# Sequence changes in a minibinder against 3-deoxy-D-manno-octulosonate 8-phosphate phosphatase

The target was 3-deoxy-D-manno-octulosonate 8-phosphate phosphatase from Chlorobiaceae.

Target sequence: MSSFQFFGMQPYQADPSSQINAALDSIKALVISLDGVLTSGVITLDGEGREMPTLFARDLAGLREALRLGMKVAIIAGRQAGAFRQMLEATGPIDLFLDGEERLDAYEAFKSRHGLQDDECACIADDIDDLELLKKAGLPVTPINGAEYLRNRVAYISVFEGGRGCVREIVEMVLDHQGRWKYSEKQAQG

Starting binder sequence: NKILKFQIKFLDRIQFIAQAAYVKIHDYLKEKGYEEEREFLRKEFRKIQMFLRKQIKALFKILAQ

In silico complex, binder last:
């Protein structure tokens, strides 16, 4: 009898916290789905049918700090999402896949460009389209409102929803574990 | 060291179970529209997660000696 019946959690009865601690040491890159992770998943159009991006400021601030510290970042849309390009480019040197690139192709191109291995990548995704990518990543993550199927298959479930802090949480978790997060352990408490 | 490994495994299990419970309570509160309660739950659970992760890190550090 596997533990699958208990909350539908991982079939391997993995030791998630100890796996996460080891995985966090190796992380040098974030691979982030656009919709439902960096955004809420809602696609808003103006009266002319043009997409109106909405991004969460705390997520962007987290990405800016990660990039400043040399972490590699990819954002993969899996669709035409050019409306996001200007704001994301202004955030820092992000590898942007906003022209409908196939998700695994984008991931492999990103890794090749930066000399990365799977175990050096944290992947944050919210839906089944990223399942094969999540299976390869060293730290697979989904937001709390990610697909129920994914919540039973990832190493970590963010306590935040997509577009509302989940990216910030993962940045903090990685950098804090590596001793690089600015507000680690709170200055007032030690 | 057998005792330290047991302590780590036990805390990992607690964290795992706590996350599963959190997800179910979160889903209920969201369905009912209890947004203030959801925010309170998130903040409290995150404190618990950070505490447990810190304790596990400390035990790993001792074990690595």
């Amino acid at each position: 009898m596997s533990s699958f019946q208990f909350f539908g959690m991982q079939p391997y009865q993995a030791d998630p916290s100890s796996q996460i601690n080891a995985a966090l040491d190796s992380i040098k890159a974030l691979v982030i789905s656009l919709d439902g992770v960096l955004t809420s998943g809602v696609i808003t159009l103006d009266g002319e049918g043009r997409e109106m991006p909405t991004l969460f400021a705390r997520d962007l601030a987290g990405l800016r700090e990660a990039l400043r510290l040399g972490m590699k970042v990819a954002i993969i849309a899996g669709r035409q999402a050019g409306a996001f390009r200007q704001m994301l480019e202004a955030t820092g040197p992000i590898d942007l896949f906003l022209d409908g690139e196939e998700r695994l192709d984008a991931y492999e191109a990103f890794k090749s460009r930066h000399g990365l291995q799977d175990d050096e990548c944290a992947c944050i995704a919210d839906d089944i389209d990223d399942l094969e990518l999540l299976k390869k990543a060293g730290l697979p993550v989904t937001p709390i409102n990610g697909a129920e199927y994914l919540r039973n298959r990832v190493a970590y479930i963010s306590v935040f929803e997509g577009g509302r802090g989940c990216v910030r949480e993962i940045v903090e978790m990685v950098l804090d574990h590596q001793g690089r997060w600015k507000y680690s352990e709170k200055q007032a408490q030690g | 060291n057998k005792i330290l490994k047991f302590q780590i495994k036990f805390l990992d299990r607690i964290q795992f179970i706590a996350q599963a419970a959190y997800v179910k309570i979160h889903d209920y509160l969201k369905e009912k529209g209890y947004e203030e309660e959801r925010e309170f739950l998130r903040k409290e659970f995150r404190k618990i997660q950070m505490f447990l992760r810190k304790q596990i890190k400390a035990l790993f550090k001792i074990l690595a000696q």

All structures and binding outcomes described here were computed, and none rests on an experimental measurement.

(1) The first candidate combined Lys24Tyr in the binder's helix 1 with Phe45Trp in helix 2. Lys24 had grazed target Phe7, and Phe45 had rested on target Val159. The candidate was predicted to bind about as tightly as the starting design, which remained the current lead. Tyr24 made no lasting contact, and binder Asp12 gained a hydrogen bond to target Asn21. Trp45 stayed on Val159, its larger ring finding no further partner.

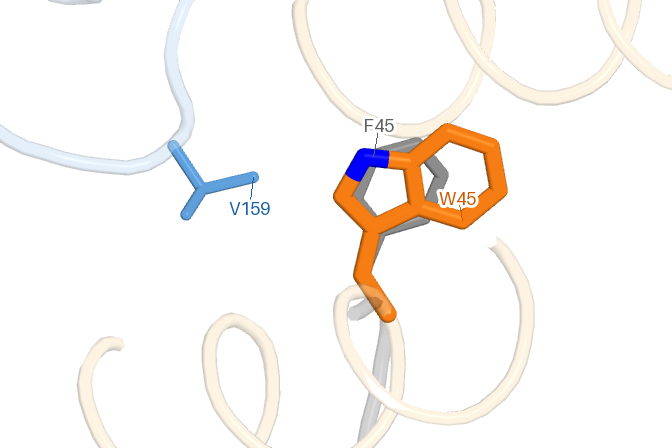
Phe45Trp beside target Val159, with the old side chain in gray, the new one in orange and the target in blue. Only one of the repeated predictions is pictured each time, with dashes for its possible hydrogen bonds; the text goes by what most predictions agree on, which may be fewer bonds.

(2) Gln55Arg altered a helix 2 residue that had no stable contact with the target. The computed verdict was an equivalent binder, and the change was not kept. Arg55 was likewise unengaged, which probably explained the indifference. Elsewhere, binder Asp12 bonded to target Asn21, and binder Lys57 left target His177.

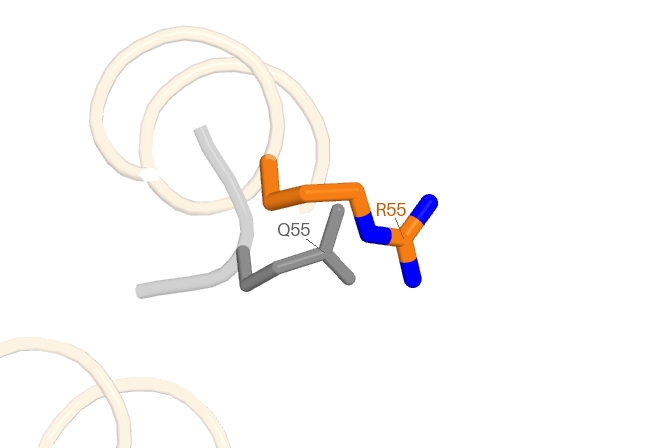
Gln55Arg, with no target residue near enough to be drawn.

(3) Asp12Glu lengthened an acidic side chain in helix 1 that had only brushed target Ser17 and Ser18. Predicted binding improved, and this candidate became the current lead. Glu12 lay against Ser18 and hydrogen-bonded to target Asn21, with a backbone hydrogen bond to Ser17. The extra methylene appeared to bring this polar target helix within reach. In helix 2, Arg53 gained bonds to target Tyr156 and Glu169, Lys57 paired with target Asp176, and Gln49 stopped packing against Tyr156.

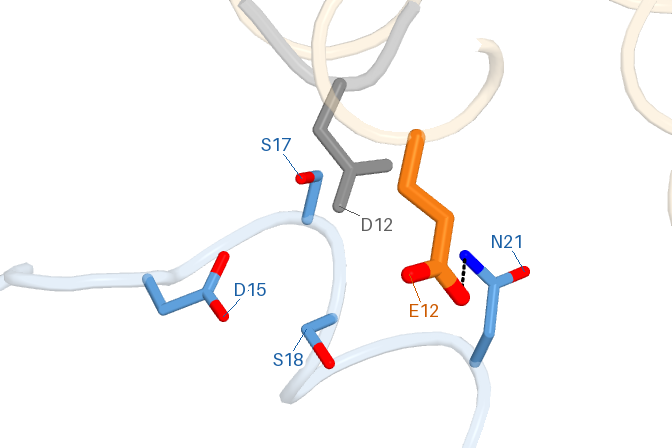
Asp12Glu with target Asp15, Ser17, Ser18 and Asn21.

(4) Asp27Arg reversed a charge in helix 1, where the aspartate had formed a salt bridge with target Arg151 while lying near the like charge of target Glu148. In the prediction, the candidate underperformed the current lead by a wide margin and was discarded. It could not be placed reliably on the target, so its contacts were unknown. A likely cause was that attraction to Arg151 had turned into repulsion, which Glu148 did not offset.

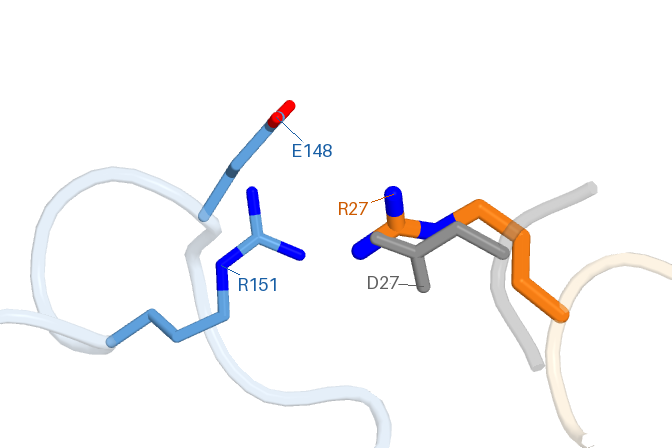
Asp27Arg with target Glu148 and Arg151.

(5) Arg53Gly removed a helix 2 side chain that had hydrogen-bonded to target Tyr156, paired with Glu169 and lain against Met173. The candidate was expected to fall short of the current lead in binding and was set aside. Gly53 kept none of these contacts. Their loss probably accounted for the decline, and the flexibility of glycine may also have loosened the helix.

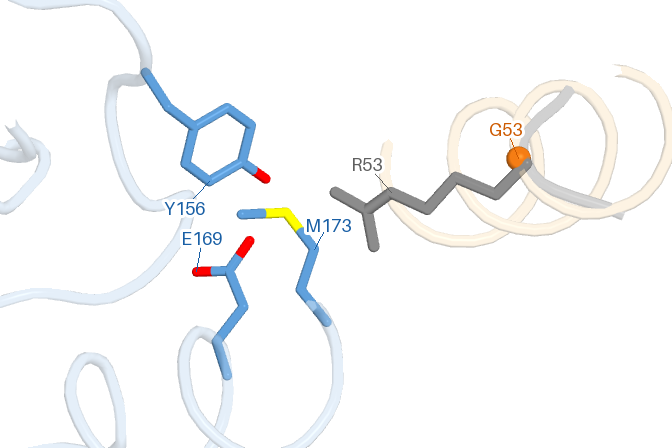
Arg53Gly with target Tyr156, Glu169 and Met173.

(6) Arg42Met replaced a helix 2 arginine that had lain across target Val159 and Phe160. The candidate kept its predicted affinity, and the current lead stood. Met42 retained the Phe160 contact, while binder Tyr22 gained a hydrogen bond to the Val159 backbone. Position 42 seemed to depend more on the packing of a long side chain than on charge.

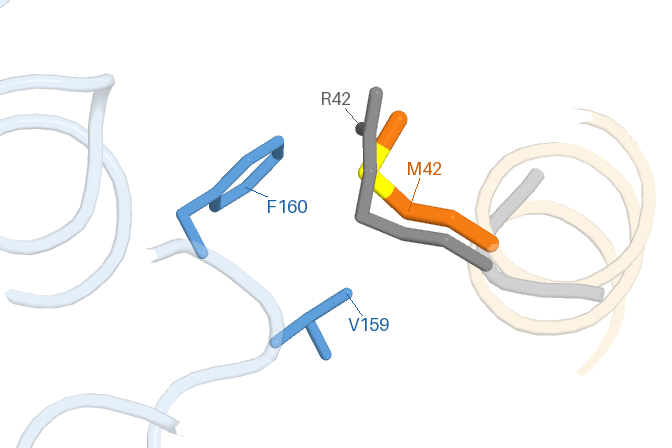
Arg42Met with target Val159 and Phe160.

(7) Arg53Asp put a short acid in place of the arginine that had reached target Tyr156, Glu169 and Met173. The candidate was predicted to bind less tightly than the current lead, so Arg53 stayed. Asp53 lost those contacts and sat near the negative charge of target Asp176. Repulsion may have contributed, but glycine had also been unfavorable, which pointed to the missing arginine side chain as the common cause.

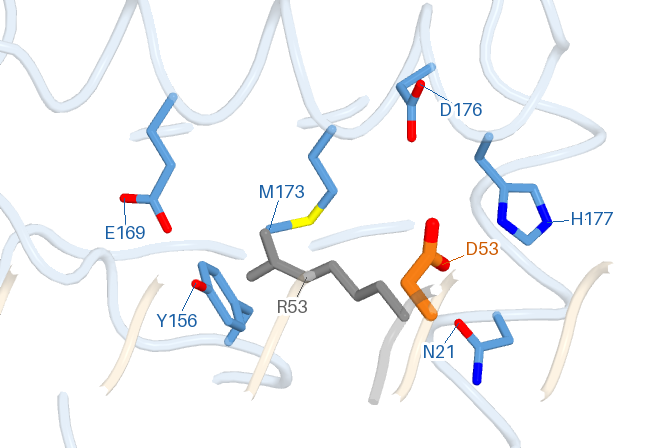
Arg53Asp with target Asn21, Tyr156, Glu169, Met173, Asp176 and His177.

(8) Tyr22Leu in helix 1 was paired with Lys57Asn in helix 2. Tyr22 had rested on target Val159, and Lys57 had formed a salt bridge with target Asp176. The computation indicated an impaired binder, and both changes were dropped. Leu22 touched target Ile144 and Val159, and Asn57 packed against and hydrogen-bonded to target His177. Besides the Asp176 bridge, the binder lost the bonds from Gln15 to target Asn21 and from Arg53 to target Tyr156 and Glu169. These polar losses may have outweighed the gains, although neither change could be singled out.

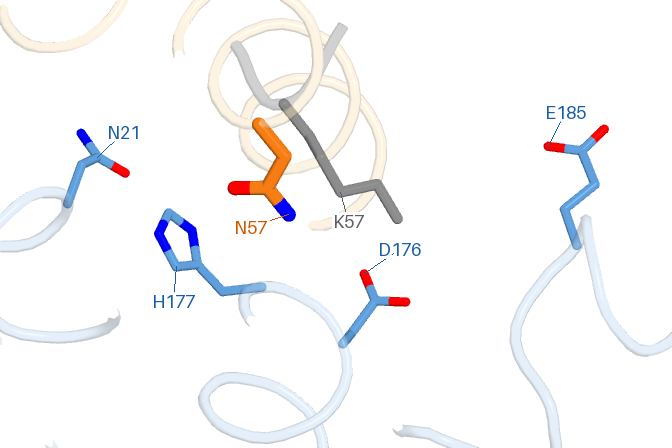
Lys57Asn with target Asn21, Asp176, His177 and Glu185.

(9) Phe45Tyr added a hydroxyl to the helix 2 ring that had sat on target Val159. Modelled binding improved, and Tyr45 joined Glu12 in the current lead. The ring remained on Val159 with no new hydrogen bond, and binder Arg53 lost its bonds to target Tyr156 and Glu169, suggesting that these were dispensable. The contacts did not explain the gain.

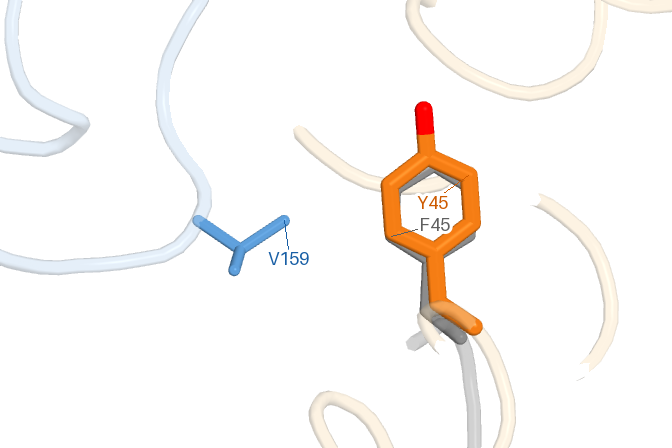
Phe45Tyr with target Val159.

(10) Glu12Ala and Gln15His were made together in helix 1. Glu12 had contacted target Ser17, Ser18 and Asn21, and both original residues had hydrogen-bonded to Asn21. The candidate was predicted to underperform the current lead and was not retained. Ala12 and His15 both lay against Ser17, the histidine also bonding to it, and binder Phe60 met Ser18. Losing the bonds to Asn21 was a plausible cause, but the effects of the two changes were not separated.

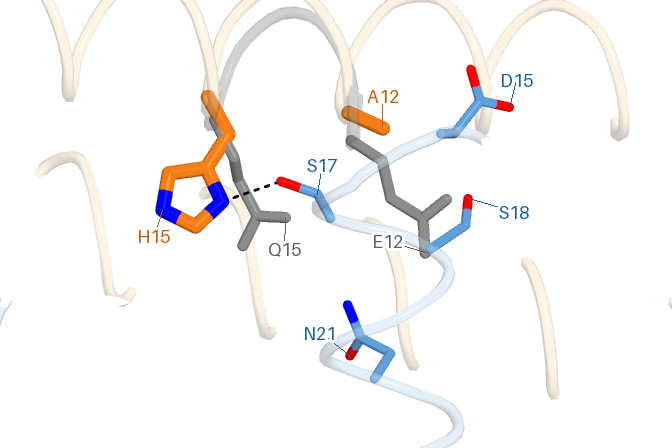
Glu12Ala and Gln15His with target Asp15, Ser17, Ser18 and Asn21.

(11) Met50Lys introduced a positive charge into helix 2, where the methionine had made no persistent target contact. The candidate was expected to surpass the current lead in binding, and replaced it. Lys50 had no persistent partner either, so direct contacts offered no explanation. Longer-range attraction to the acidic target helix carrying Glu169, Glu172 and Asp176 was one possibility.

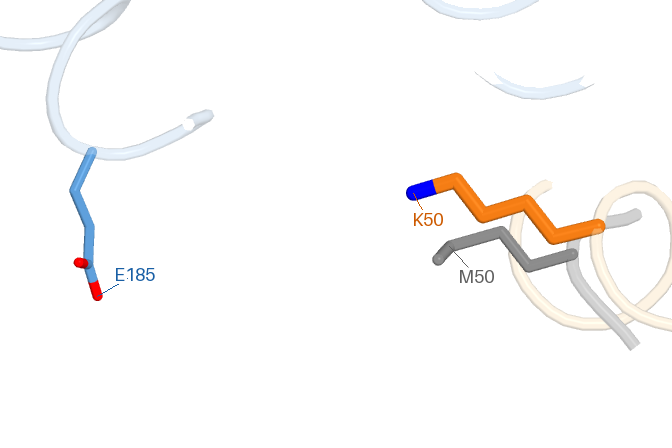
Met50Lys with target Glu185.

(12) Phe16Tyr modified a helix 1 ring that had leaned on target Gln13 and Pro16. Predicted affinity was maintained, and the current lead kept Phe16. Tyr16 still touched Pro16 but no longer Gln13. Either aromatic ring apparently served against the proline, and the hydroxyl found no bonding partner.

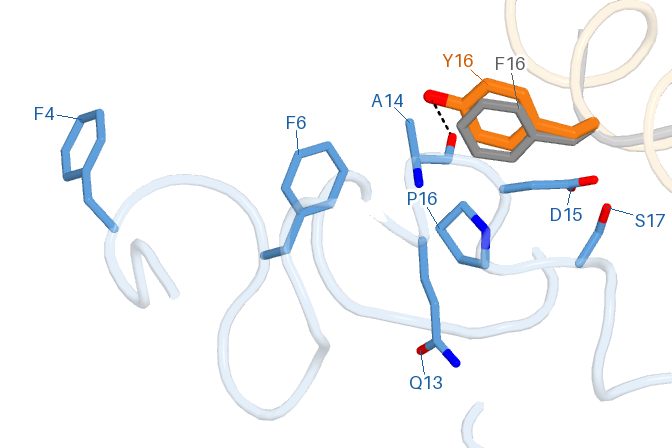
Phe16Tyr with target Phe4, Phe6, Gln13, Ala14, Asp15, Pro16 and Ser17.

(13) Lys9Val and Arg13Tyr removed two positive charges from helix 1. Lys9 had made no regular target contact, and Arg13 had only skimmed target Phe4. The candidate was predicted to bind about as tightly as the current lead, and neither change was adopted. Val9 remained free, while Tyr13 settled against target Phe4 and Pro11 and binder Phe16 left target Pro16. The new packing near the target's N-terminus may simply have replaced the old.

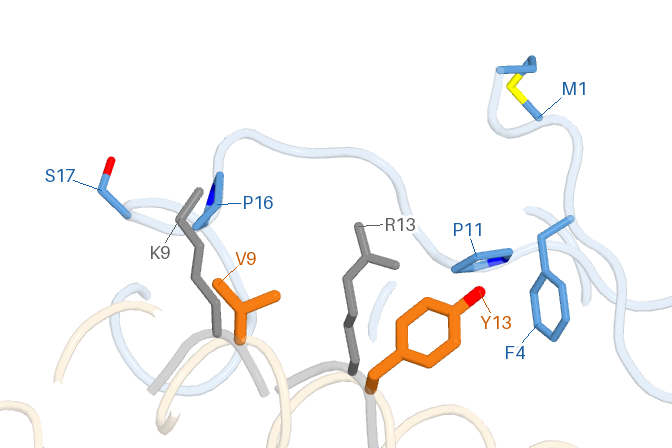
Arg13Tyr and Lys9Val with target Met1, Phe4, Pro11, Pro16 and Ser17.

(14) Arg46Tyr replaced a helix 2 residue that had packed against target Val159 and Phe160 and formed a salt bridge with Glu172. The modelled result was an equivalent binder, leaving the current lead in place. Tyr46 lay against target Val159 and Glu169. Binder Arg53 gained a backbone hydrogen bond to target Asn21 as Glu12 lost its own bond to that residue. The Glu172 bridge appeared replaceable, perhaps because ring packing compensated.

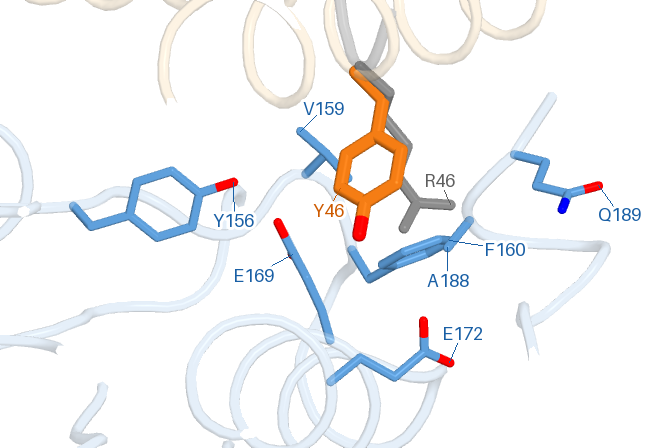
Arg46Tyr with target residues including Tyr156, Val159, Phe160, Glu169 and Glu172.

(15) Gln15Asn shortened the helix 1 amide that had hydrogen-bonded to target Asn21. Predicted binding worsened, and Gln15 was retained. Asn15 made only glancing contact with target Ser17, and binder Glu12 also lost its bond to Asn21. Because the amide group was conserved, insufficient reach was the likely reason.

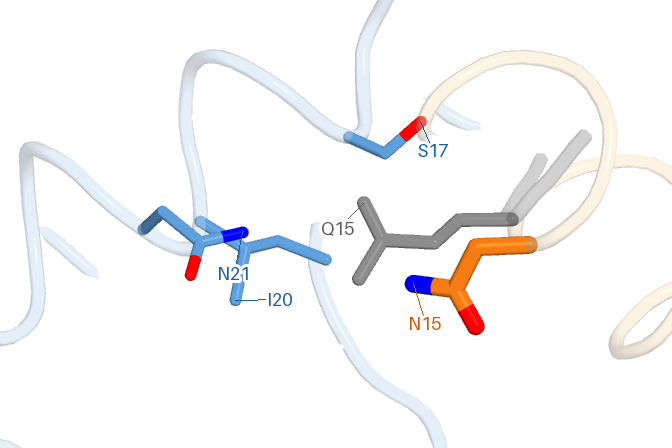
Gln15Asn with target Ser17, Ile20 and Asn21.

(16) Ile17Tyr in helix 1 was combined with Arg46Tyr. Ile17 had lacked a stable partner, whereas Arg46 had engaged target Val159, Phe160 and Glu172. The candidate matched the current lead in the prediction and was not carried forward. Tyr17 stayed unengaged, and Tyr46 again met target Val159 and Glu169. Binder Glu12 and Gln15 both lost their hydrogen bonds to target Asn21, so these were not always required. The returning backbone bond from binder Arg53 to Asn21 may have made up for them.

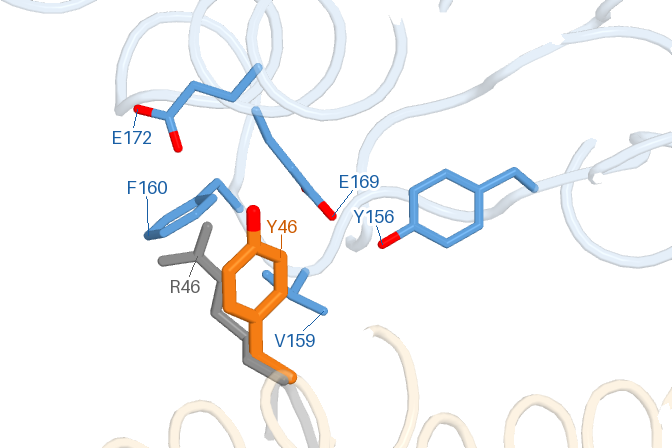
Arg46Tyr with target Tyr156, Val159, Phe160, Glu169 and Glu172.

(17) Tyr22Phe in helix 1 accompanied Gln49His in helix 2. Tyr22 had rested on target Val159, and Gln49 by this stage had no lasting contact. The candidate was expected to bind more strongly than the current lead, and both changes were kept. Phe22 stayed on Val159, while His49 packed against target Ile20 and Tyr156. Binder Arg42 bonded to the Val159 backbone, Lys50 paired with target Asp176, Phe60 met target Asn21, and Phe16 left target Pro16. The histidine ring may have improved the fit, but neither change was tested alone.

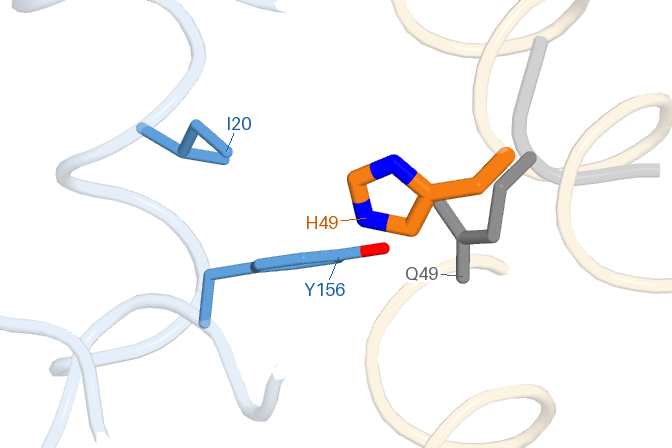
Gln49His with target Ile20 and Tyr156.

(18) Tyr34Phe removed a hydroxyl in the loop between the binder's helices, where the tyrosine had no stable target contact. The candidate kept its computed affinity, and the current lead was unchanged. Phe34 also made no lasting contact, consistent with a position outside the interface.

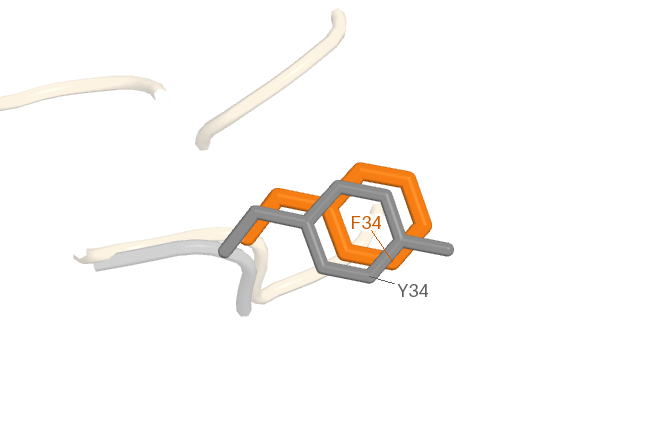
Tyr34Phe, with no target residue near enough to be drawn.

The best design overall was candidate 17, which carried Asp12Glu, Tyr22Phe, Phe45Tyr, Gln49His and Met50Lys. It was predicted to bind far better than the starting design, and its interface was modelled with confidence.

Final binder sequence: NKILKFQIKFLERIQFIAQAAFVKIHDYLKEKGYEEEREFLRKEYRKIHKFLRKQIKALFKILAQ

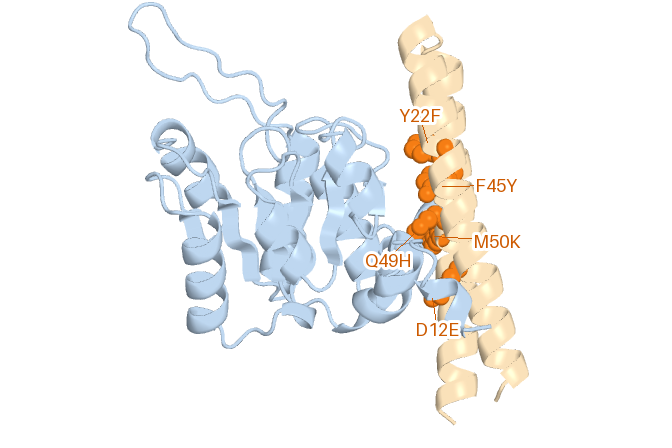
The whole final complex, with the target in pale blue, the binder in pale orange and the side chains that differ from the start as orange spheres.

The predictions favored a binder whose two helices covered the hydrophobic patch around target Ile144 and Tyr156 to Phe160. Aromatic residues at binder positions 22 and 45 rested on Val159, with tyrosine preferred at 45. Binder Gln19 and Val23 covered Ile157, His26 covered Ile144, and His49 spanned target Ile20 and Tyr156. Positions 42 and 46 seemed to need large side chains for packing more than they needed charge.

Around this patch, the predictions favored complementary charge and adequate reach. Binder Asp27 faced target Arg151, while Lys30, Lys50 and Lys57 paired with target Glu161, Asp176 and Asp25, respectively, and the long side chain of Arg53 lay on target Met173. Toward target Ser18 and Asn21, glutamate at binder position 12 and glutamine at 15 were preferred to their shorter counterparts.

The changes to avoid, by the same predictions, were arginine at 27 above all, then glycine or aspartate at 53, asparagine at 15, and the pairs Glu12Ala with Gln15His and Tyr22Leu with Lys57Asn. The changes tried at positions 9, 13, 16, 17, 24, 34 and 55 brought no predicted advantage.